Recognizing the side of a four-helix bundle

A helical protein surface poses a mixed chemical problem: nonpolar and aromatic side chains lie among charged ones, and a partner must cover the former without stranding the latter away from water or a countercharge. The target here is a four-helix bundle protein from the Microgenomates group, and the binder is an 84-residue helical minibinder. All structures and binding outcomes described here are computed predictions, with no measured affinities behind them.

Target sequence: MQKLVSGYRNLIVWKEAKKLTVLVYELTEKFPRSEDFALKGQMRRAAVSIMSQMAEGWLRRSSKDKLRYLEIAEGSLLELESQGEVAREVKYWNENDYLRFDSQRAKVGYLLFRYKSKIGR

Starting binder sequence: MEEEIEEEMFRELRELGDKALDDEEAAEKLKELAKKVAKRLAKKAGMTAVEYIAYLYKNGVDSDELRALAYFKRELKEELEEEE

Predicted structure:
Amino acid sequence: MQKLVSGYRNLIVWKEAKKLTVLVYELTEKFPRSEDFALKGQMRRAAVSIMSQMAEGWLRRSSKDKLRYLEIAEGSLLELESQGEVAREVKYWNENDYLRFDSQRAKVGYLLFRYKSKIGR
Amino acid sequence: MEEEIEEEMFRELRELGDKALDDEEAAEKLKELAKKVAKRLAKKAGMTAVEYIAYLYKNGVDSDELRALAYFKRELKEELEEEE
Repeated sequence: MQKLVSGYRNLIVWKEAKKLTVLVYELTEKFPRSEDFALKGQMRRAAVSIMSQMAEGWLRRSSKDKLRYLEIAEGSLLELESQGEVAREVKYWNENDYLRFDSQRAKVGYLLFRYKSKIGR
Repeated sequence: MEEEIEEEMFRELRELGDKALDDEEAAEKLKELAKKVAKRLAKKAGMTAVEYIAYLYKNGVDSDELRALAYFKRELKEELEEEE
């Protein structure tokens, strides 16, 4: 694969994180307006952060620096996971909404884990 | 003999997981292999595949082999329920 400045866009983990972000925007649209700058805003920010941190890490030359950014992305993913459980518990999401969210989150989690493992080798 | 088969399946899961980083066909193959692994492990545990996936979800997993099952948890649940 060619190592372009924007080459992170070819990473499947980045593509799946983009799908997760779009899904989060879709699934949080129905949240009450009182959540615009609370849970809704927080979840959307966390999702975007996953993508941003992967793009930032792509530009780093050392594996140690790359891993640092990927760990931040993983932290944002864990934050998003907790927030999705809240959305379910307060009944903003029915079971199908939660399963859609959690399945996509898990895909990103697995691929991010594989990516970190590959970099750390 | 049975452990050798499982080791090969687990090795293939790891290899497909690495390839799935930049190969969508590999990601699709990973899903099919994860389904086979789920069925095998569920049989050993005395569970249906659906029950086994629910067990993994509830208890959290921390291995390459079992993380792949989490990657496809919704898809596997839907597909396995249709088969059962």

In the starting model, binder helices 1, 2 and 4 gather around the target helix that carries Tyr110, Leu111, Phe113 and Arg114. Every substitution is in the binder, and each mutant is compared with the parent, the best design up to that point.

The mutant Gly17→Glu, Glu24→Asp, Leu30→Ala and Tyr57→Trp scores below the parent. Alanine shortens a side chain that rests on target Tyr110, aspartate shortens the reach to target Lys15, and glutamate adds bulk near Tyr110. Binder Tyr57 has no consistent contact to lose. The mutant cannot be placed reliably on the target, so any explanation is an inference from the parent's contacts.

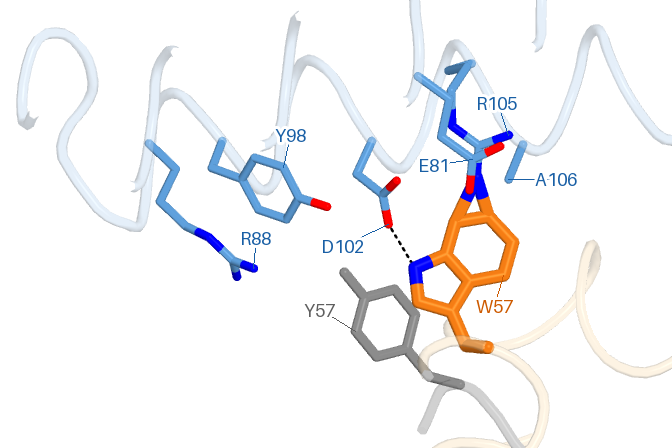
Tyr57→Trp, with the old side chain gray, the new one orange and target residues, including Glu81, Tyr98 and Arg105, blue. Each close-up shows one of several predicted models, with close polar atoms joined by dashes; the text counts only contacts that most of the models share.

Ala20→Glu with Asp64→Thr is predicted to diminish binding. Asp64, in binder helix 4, lies against target Phe113 and forms a salt bridge with target Arg114, which neutral threonine cannot do. Glutamate meanwhile brings charge near the target's nonpolar Ile12 and Leu111. Either could matter, but the mutant's bound geometry is uncertain.

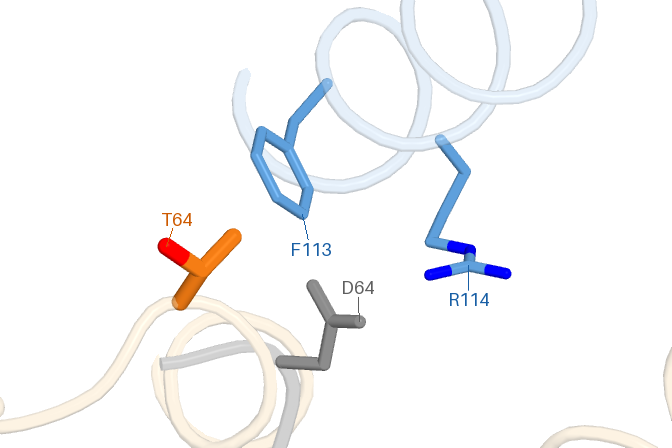
Asp64→Thr, overlaid on the parent's pose, with target Phe113 and Arg114.

The calculation disfavors Leu13→Ile with Arg14→Lys. In the parent's helix 1, Leu13 grazes target Tyr110 and Arg14 makes a backbone hydrogen bond with target Arg114. Both substitutions are conservative, and without a dependable model of the complex the contacts offer no clear explanation.

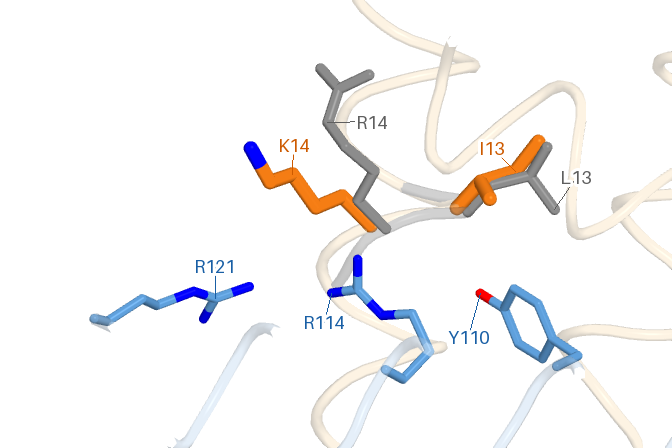
Arg14→Lys and Leu13→Ile with target Tyr110, Arg114 and Arg121.

For Leu21→Ile with Asp64→Leu, the predicted effect is negative. Binder Leu21 nestles among target Leu111, Arg114, Tyr115 and Lys118, where isoleucine, branched closer to the backbone, may fit less well. Leucine at 64 also forfeits the ion pair with target Arg114. No well-defined complex emerges to separate these possibilities.

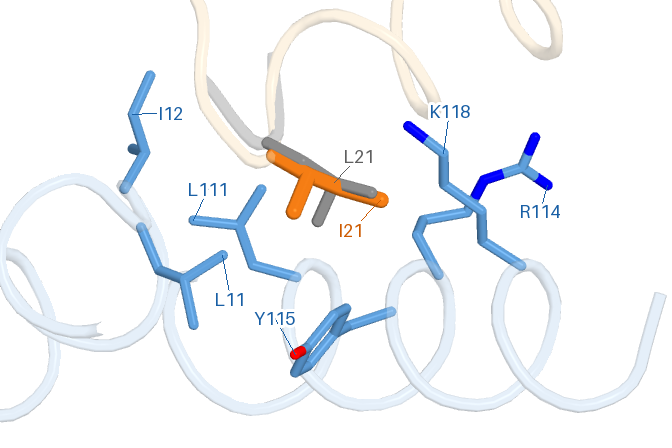
Leu21→Ile with target Ile12, Leu111, Arg114, Tyr115 and Lys118.

Gly17→Glu with Arg67→Met is disfavored by the calculation. Binder Gly17 passes close to target Tyr110 and Arg114, perhaps leaving little room for a side chain, while Arg67 leans on target Phe113, a ring that may suit arginine better than methionine. The mutant's own contacts are unresolved.

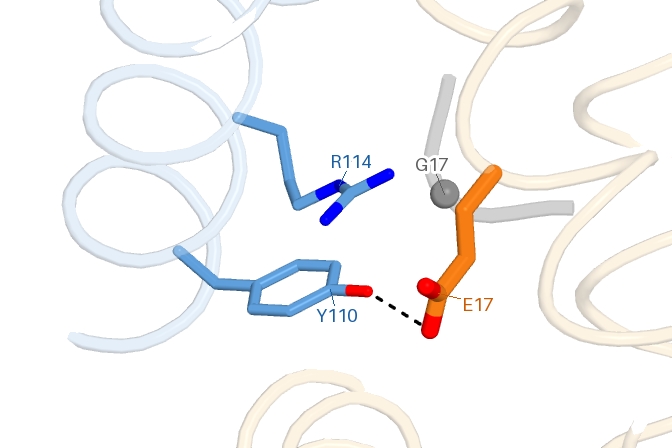
Gly17→Glu with target Tyr110 and Arg114.

Together, Asp18→Leu, Leu21→Met, Ala68→Glu and Ala70→Pro score below the parent. Leucine cannot keep the salt bridges from binder Asp18 to target Arg114 and Arg121, methionine reshapes the neighboring nonpolar contact, and glutamate puts charge where Ala68 meets target Tyr110. Proline may also distort helix 4. With no trustworthy placement, the cause stays open.

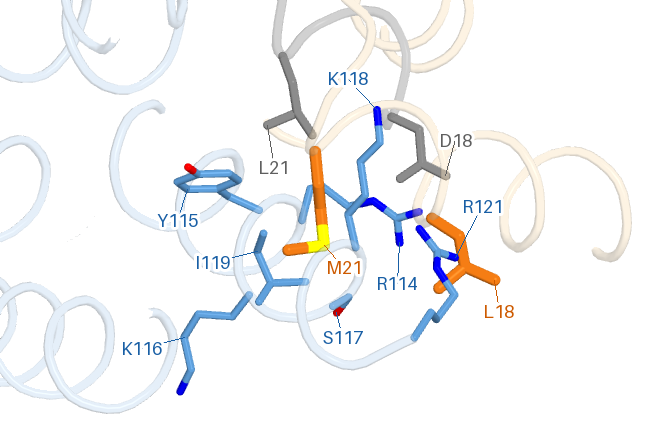
Leu21→Met and Asp18→Leu, overlaid on the parent's pose, with target Arg114, Tyr115, Lys118 and Arg121.

Leu21→Met with Asp22→Ser has a negative predicted effect. Binder Asp22 only brushes target Ile12, so the likelier cause is that flexible methionine fills leucine's niche beside target Tyr115 less well. The mutant gives no reliable structure to confirm this.

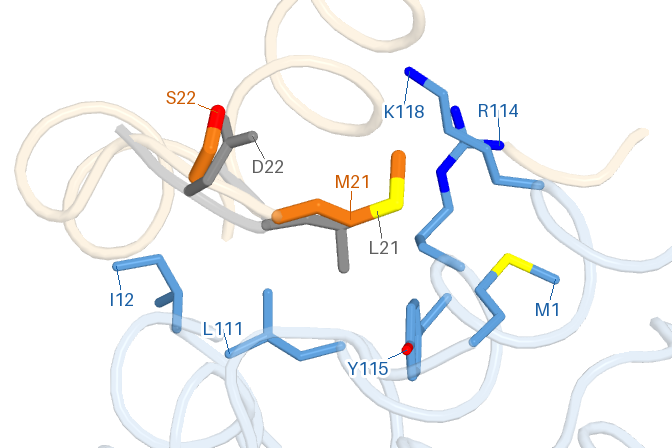
Leu21→Met and Asp22→Ser with target Ile12, Leu111, Tyr115 and Lys118.

The combination Asp18→Arg, Glu24→Met, Lys73→Arg and Arg74→Gln is predicted to diminish binding. Its arrangement is uncertain, but arginine at 18 would face like charges on target Arg114 and Arg121. Methionine cannot pair with target Lys15, and glutamine shortens the side chain lying along target Leu99 and Ser103. Position 73, which skims target Asp102 in the parent, keeps its charge.

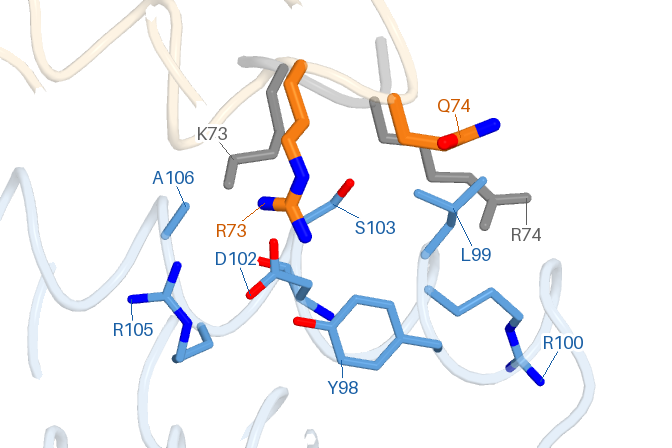
Arg74→Gln and Lys73→Arg, overlaid on the parent's pose, with target Leu99, Asp102 and Ser103.

Glu24→Ser with Glu75→Asp scores about level with the parent, which is retained. Serine gives up the salt bridge to target Lys15 and most of the contact with target Ile12. Aspartate trades a salt bridge to target Lys107 for a hydrogen bond and close contact with target Ser103. The two ion pairs seem dispensable, or else the new bond compensates.

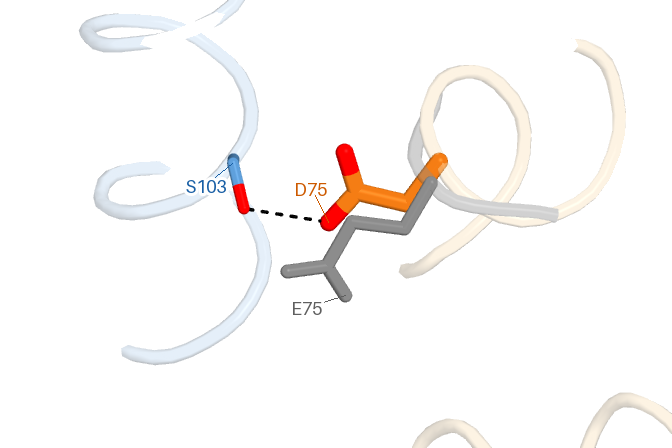
Glu75→Asp with target Ser103, the parent overlaid on the mutant's pose.

The predicted effect of Leu13→His with Arg14→Pro is negative. Proline lacks an amide hydrogen and may disrupt helix 1 just where it bonds to target Arg114, while histidine adds polarity near target Tyr110. The model settles on no clear binding mode.

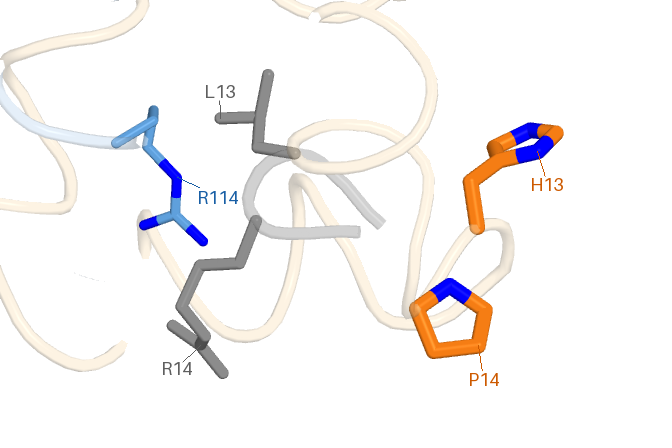
Arg14→Pro and Leu13→His, overlaid on the parent's pose, with target Arg114.

A mutant carrying Asp18→Ser, Arg67→Ala, Ala68→Ile and Ala70→Glu is disfavored. It removes a charge partner of target Arg114 and Arg121, trims the side chain covering target Phe113 and may crowd target Tyr110. Any of these could contribute, since its position on the target is undetermined.

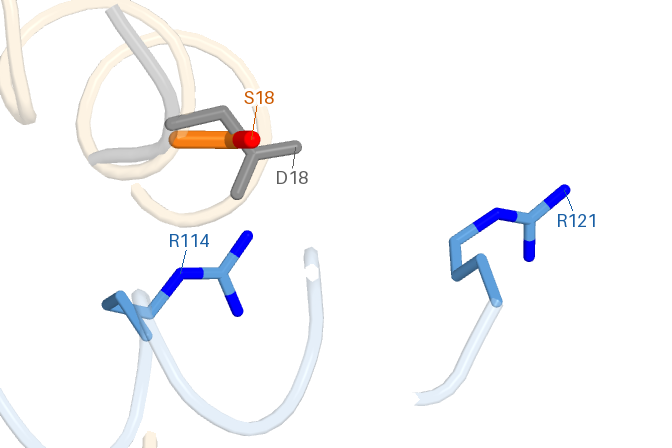
Asp18→Ser with target Arg114 and Arg121.

The combination Glu24→Val, Ala49→Pro, Lys73→Arg and Glu78→Arg is predicted to boost binding and becomes the parent. In helix 4, Arg73 forms a salt bridge with target Glu81, despite the nearby positive charge of target Arg105. Arg78 pairs with target Glu95 and lies against target Leu99, where glutamate had no lasting contact. Val24, in helix 2, loses the bridge to target Lys15 but still meets target Ile12, and Pro49, in helix 3, stays out of the interface.

Elsewhere, binder Tyr71 gains contact with target Phe113 and a backbone hydrogen bond with target Arg105, binder Phe72 reaches target Ala106, and binder Arg74 leaves target Leu99. Better charge matching is a plausible reason, although no substitution is isolated and Lys73→Arg also occurs in a disfavored mutant.

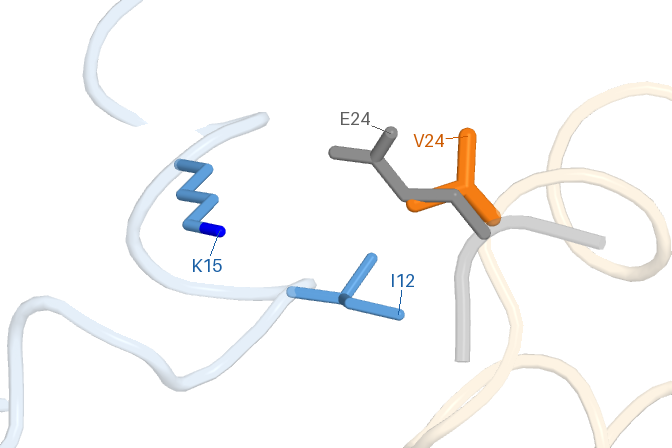
Glu24→Val with target Ile12 and Lys15.

Glu28→Arg with Arg78→Glu scores below this new parent. Both reverse a charge in a salt bridge: binder Glu28 pairs with target Lys107, and binder Arg78 with target Glu95. These losses may outweigh any relief of the repulsion between Glu28 and target Glu16, though the new contacts cannot be assigned.

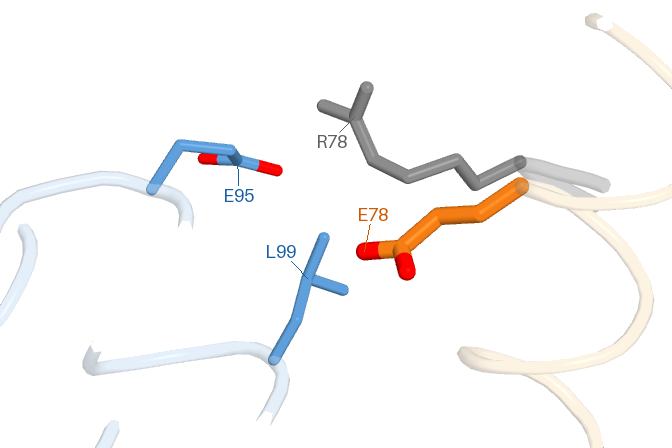
Arg78→Glu, overlaid on the parent's pose, with target Glu95 and Leu99.

Leu13→Val, Arg14→Tyr, Ala20→Gly and Glu75→Ala together have a strongly negative predicted effect. Valine and glycine may loosen helix 1, tyrosine replaces the arginine resting against target Arg114, and alanine removes the group that hydrogen-bonds to target Ser103. No convincing complex is found.

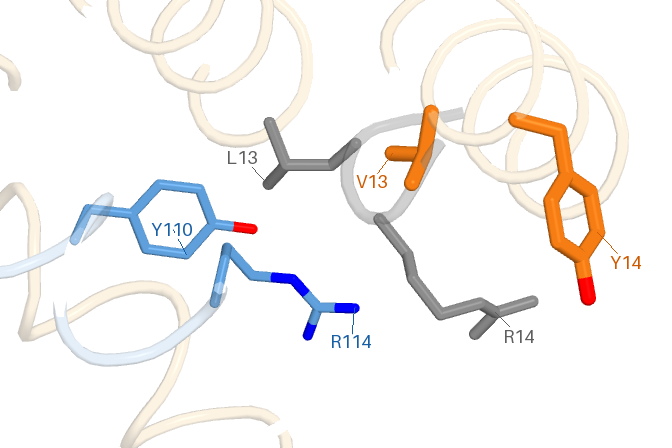
Arg14→Tyr and Leu13→Val, overlaid on the parent's pose, with target Tyr110 and Arg114.

Arg14→Lys with Leu30→Phe scores far below the parent. Leu30, in binder helix 2, fits against target Tyr110 and Leu111, where a rigid ring may be too large. Lysine keeps the charge at 14 but lacks arginine's flat guanidinium group. The mutant's placement is too doubtful to apportion the loss.

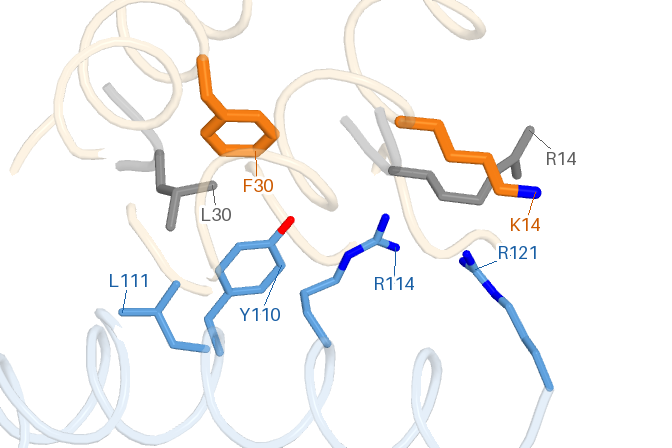
Arg14→Lys and Leu30→Phe with target Tyr110, Leu111, Arg114 and Arg121.

Arg14→Val with Asp23→Met is predicted to diminish binding sharply. Asp23 sits in a binder loop with only a glancing contact to target Ile12, so suspicion falls on the loss of Arg14 beside target Arg114. Every mutant that replaces it is disfavored and lacks a reliable bound structure, although none changes it alone.

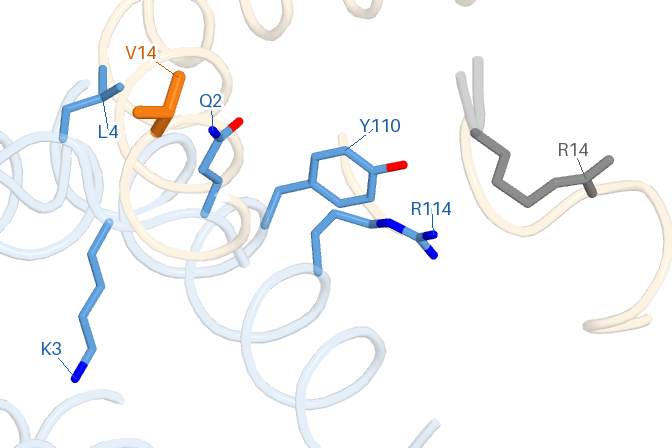
Arg14→Val, overlaid on the parent's pose, with target residues including Tyr110 and Arg114.

Ala27→Ile with Glu75→Gln is strongly favored by the calculation, and both are carried forward. In helix 2, alanine scarcely reaches target Ile12 and Lys107, whereas isoleucine presses against target Tyr110 and Leu111. Gln75 stays beside target Ser103 without the former hydrogen bond. Burial of more nonpolar surface by Ile27 is the likelier explanation, but the pair is not separated. Binder Arg14 also regains its backbone hydrogen bond with target Arg114 and Val24 reaches target Glu16, while binder Leu30 releases target Leu111 and Tyr71 loses its bond to target Arg105. Binder Arg74 no longer sits near the like charge of target Arg88.

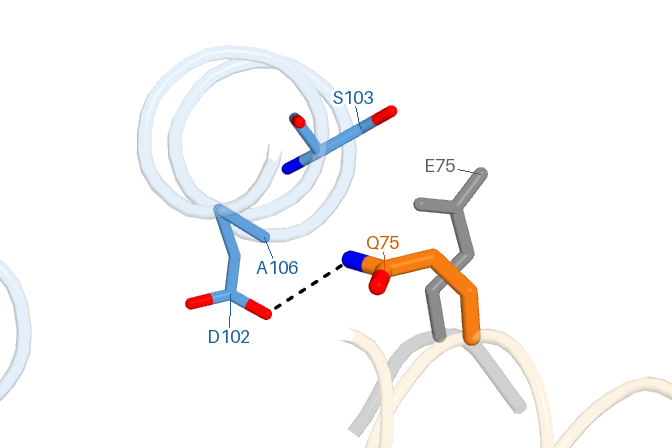
Glu75→Gln with target Asp102, Ser103 and Ala106.

The mutant Gly17→Glu, Ala20→Asn, Ile27→Glu and Tyr71→Arg scores far below the parent. Binder Ile27 covers target Tyr110 and Leu111, and binder Tyr71 spreads over target Gly109, Tyr110 and Phe113. The substitutions would surround this patch with charged and polar groups that are costly to strip of water, which may be why no definite complex is predicted.

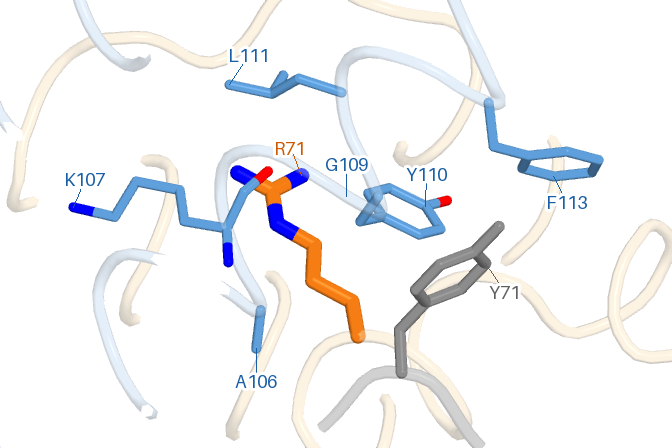
Tyr71→Arg, overlaid on the parent's pose, with target Gly109, Tyr110 and Phe113.

The best design overall carries Glu24→Val, Ala27→Ile, Ala49→Pro, Lys73→Arg, Glu75→Gln and Glu78→Arg. It scores far above the starting binder, and its interface is modelled with confidence.

Final binder sequence: MEEEIEEEMFRELRELGDKALDDVEAIEKLKELAKKVAKRLAKKAGMTPVEYIAYLYKNGVDSDELRALAYFRRQLKRELEEEE

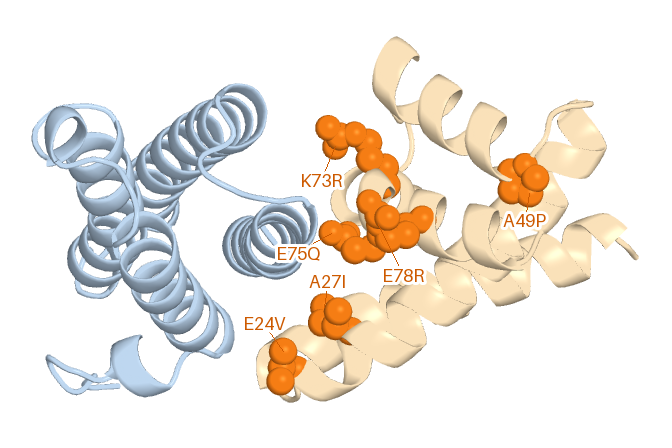
The final complex, with the target pale blue, the binder pale orange and side chains that differ from the start as orange spheres.

The predictions favor a binder that covers target Tyr110, Leu111 and Phe113 with closely fitting side chains: aliphatic Ile27 and Leu30, small Ala68, and aromatic Tyr71 and Phe72, flanked by Asp64 and Arg67. On binder helix 1, they favor keeping Arg14 beside target Arg114, Asp18 paired with target Arg114 and Arg121, and Leu21 against target Tyr115. Arginines on helix 4 suit the acidic end of the site, where binder Arg73 pairs with target Glu81 and binder Arg74 with target Glu81, Glu85 and Asp102. Binder Arg78 rests on target Leu99, although its bridge to target Glu95 is absent from the final model. Binder positions 24 and 75 need no charge and are served by valine and glutamine.

Because the substitutions come in groups, the cautions are inferences. The predictions argue against new charges facing the nonpolar patch, larger side chains at binder positions 17, 30 and 68, replacement of Arg14 or Leu21, loss of the acids at 18 and 64, and proline within the helices that meet the target.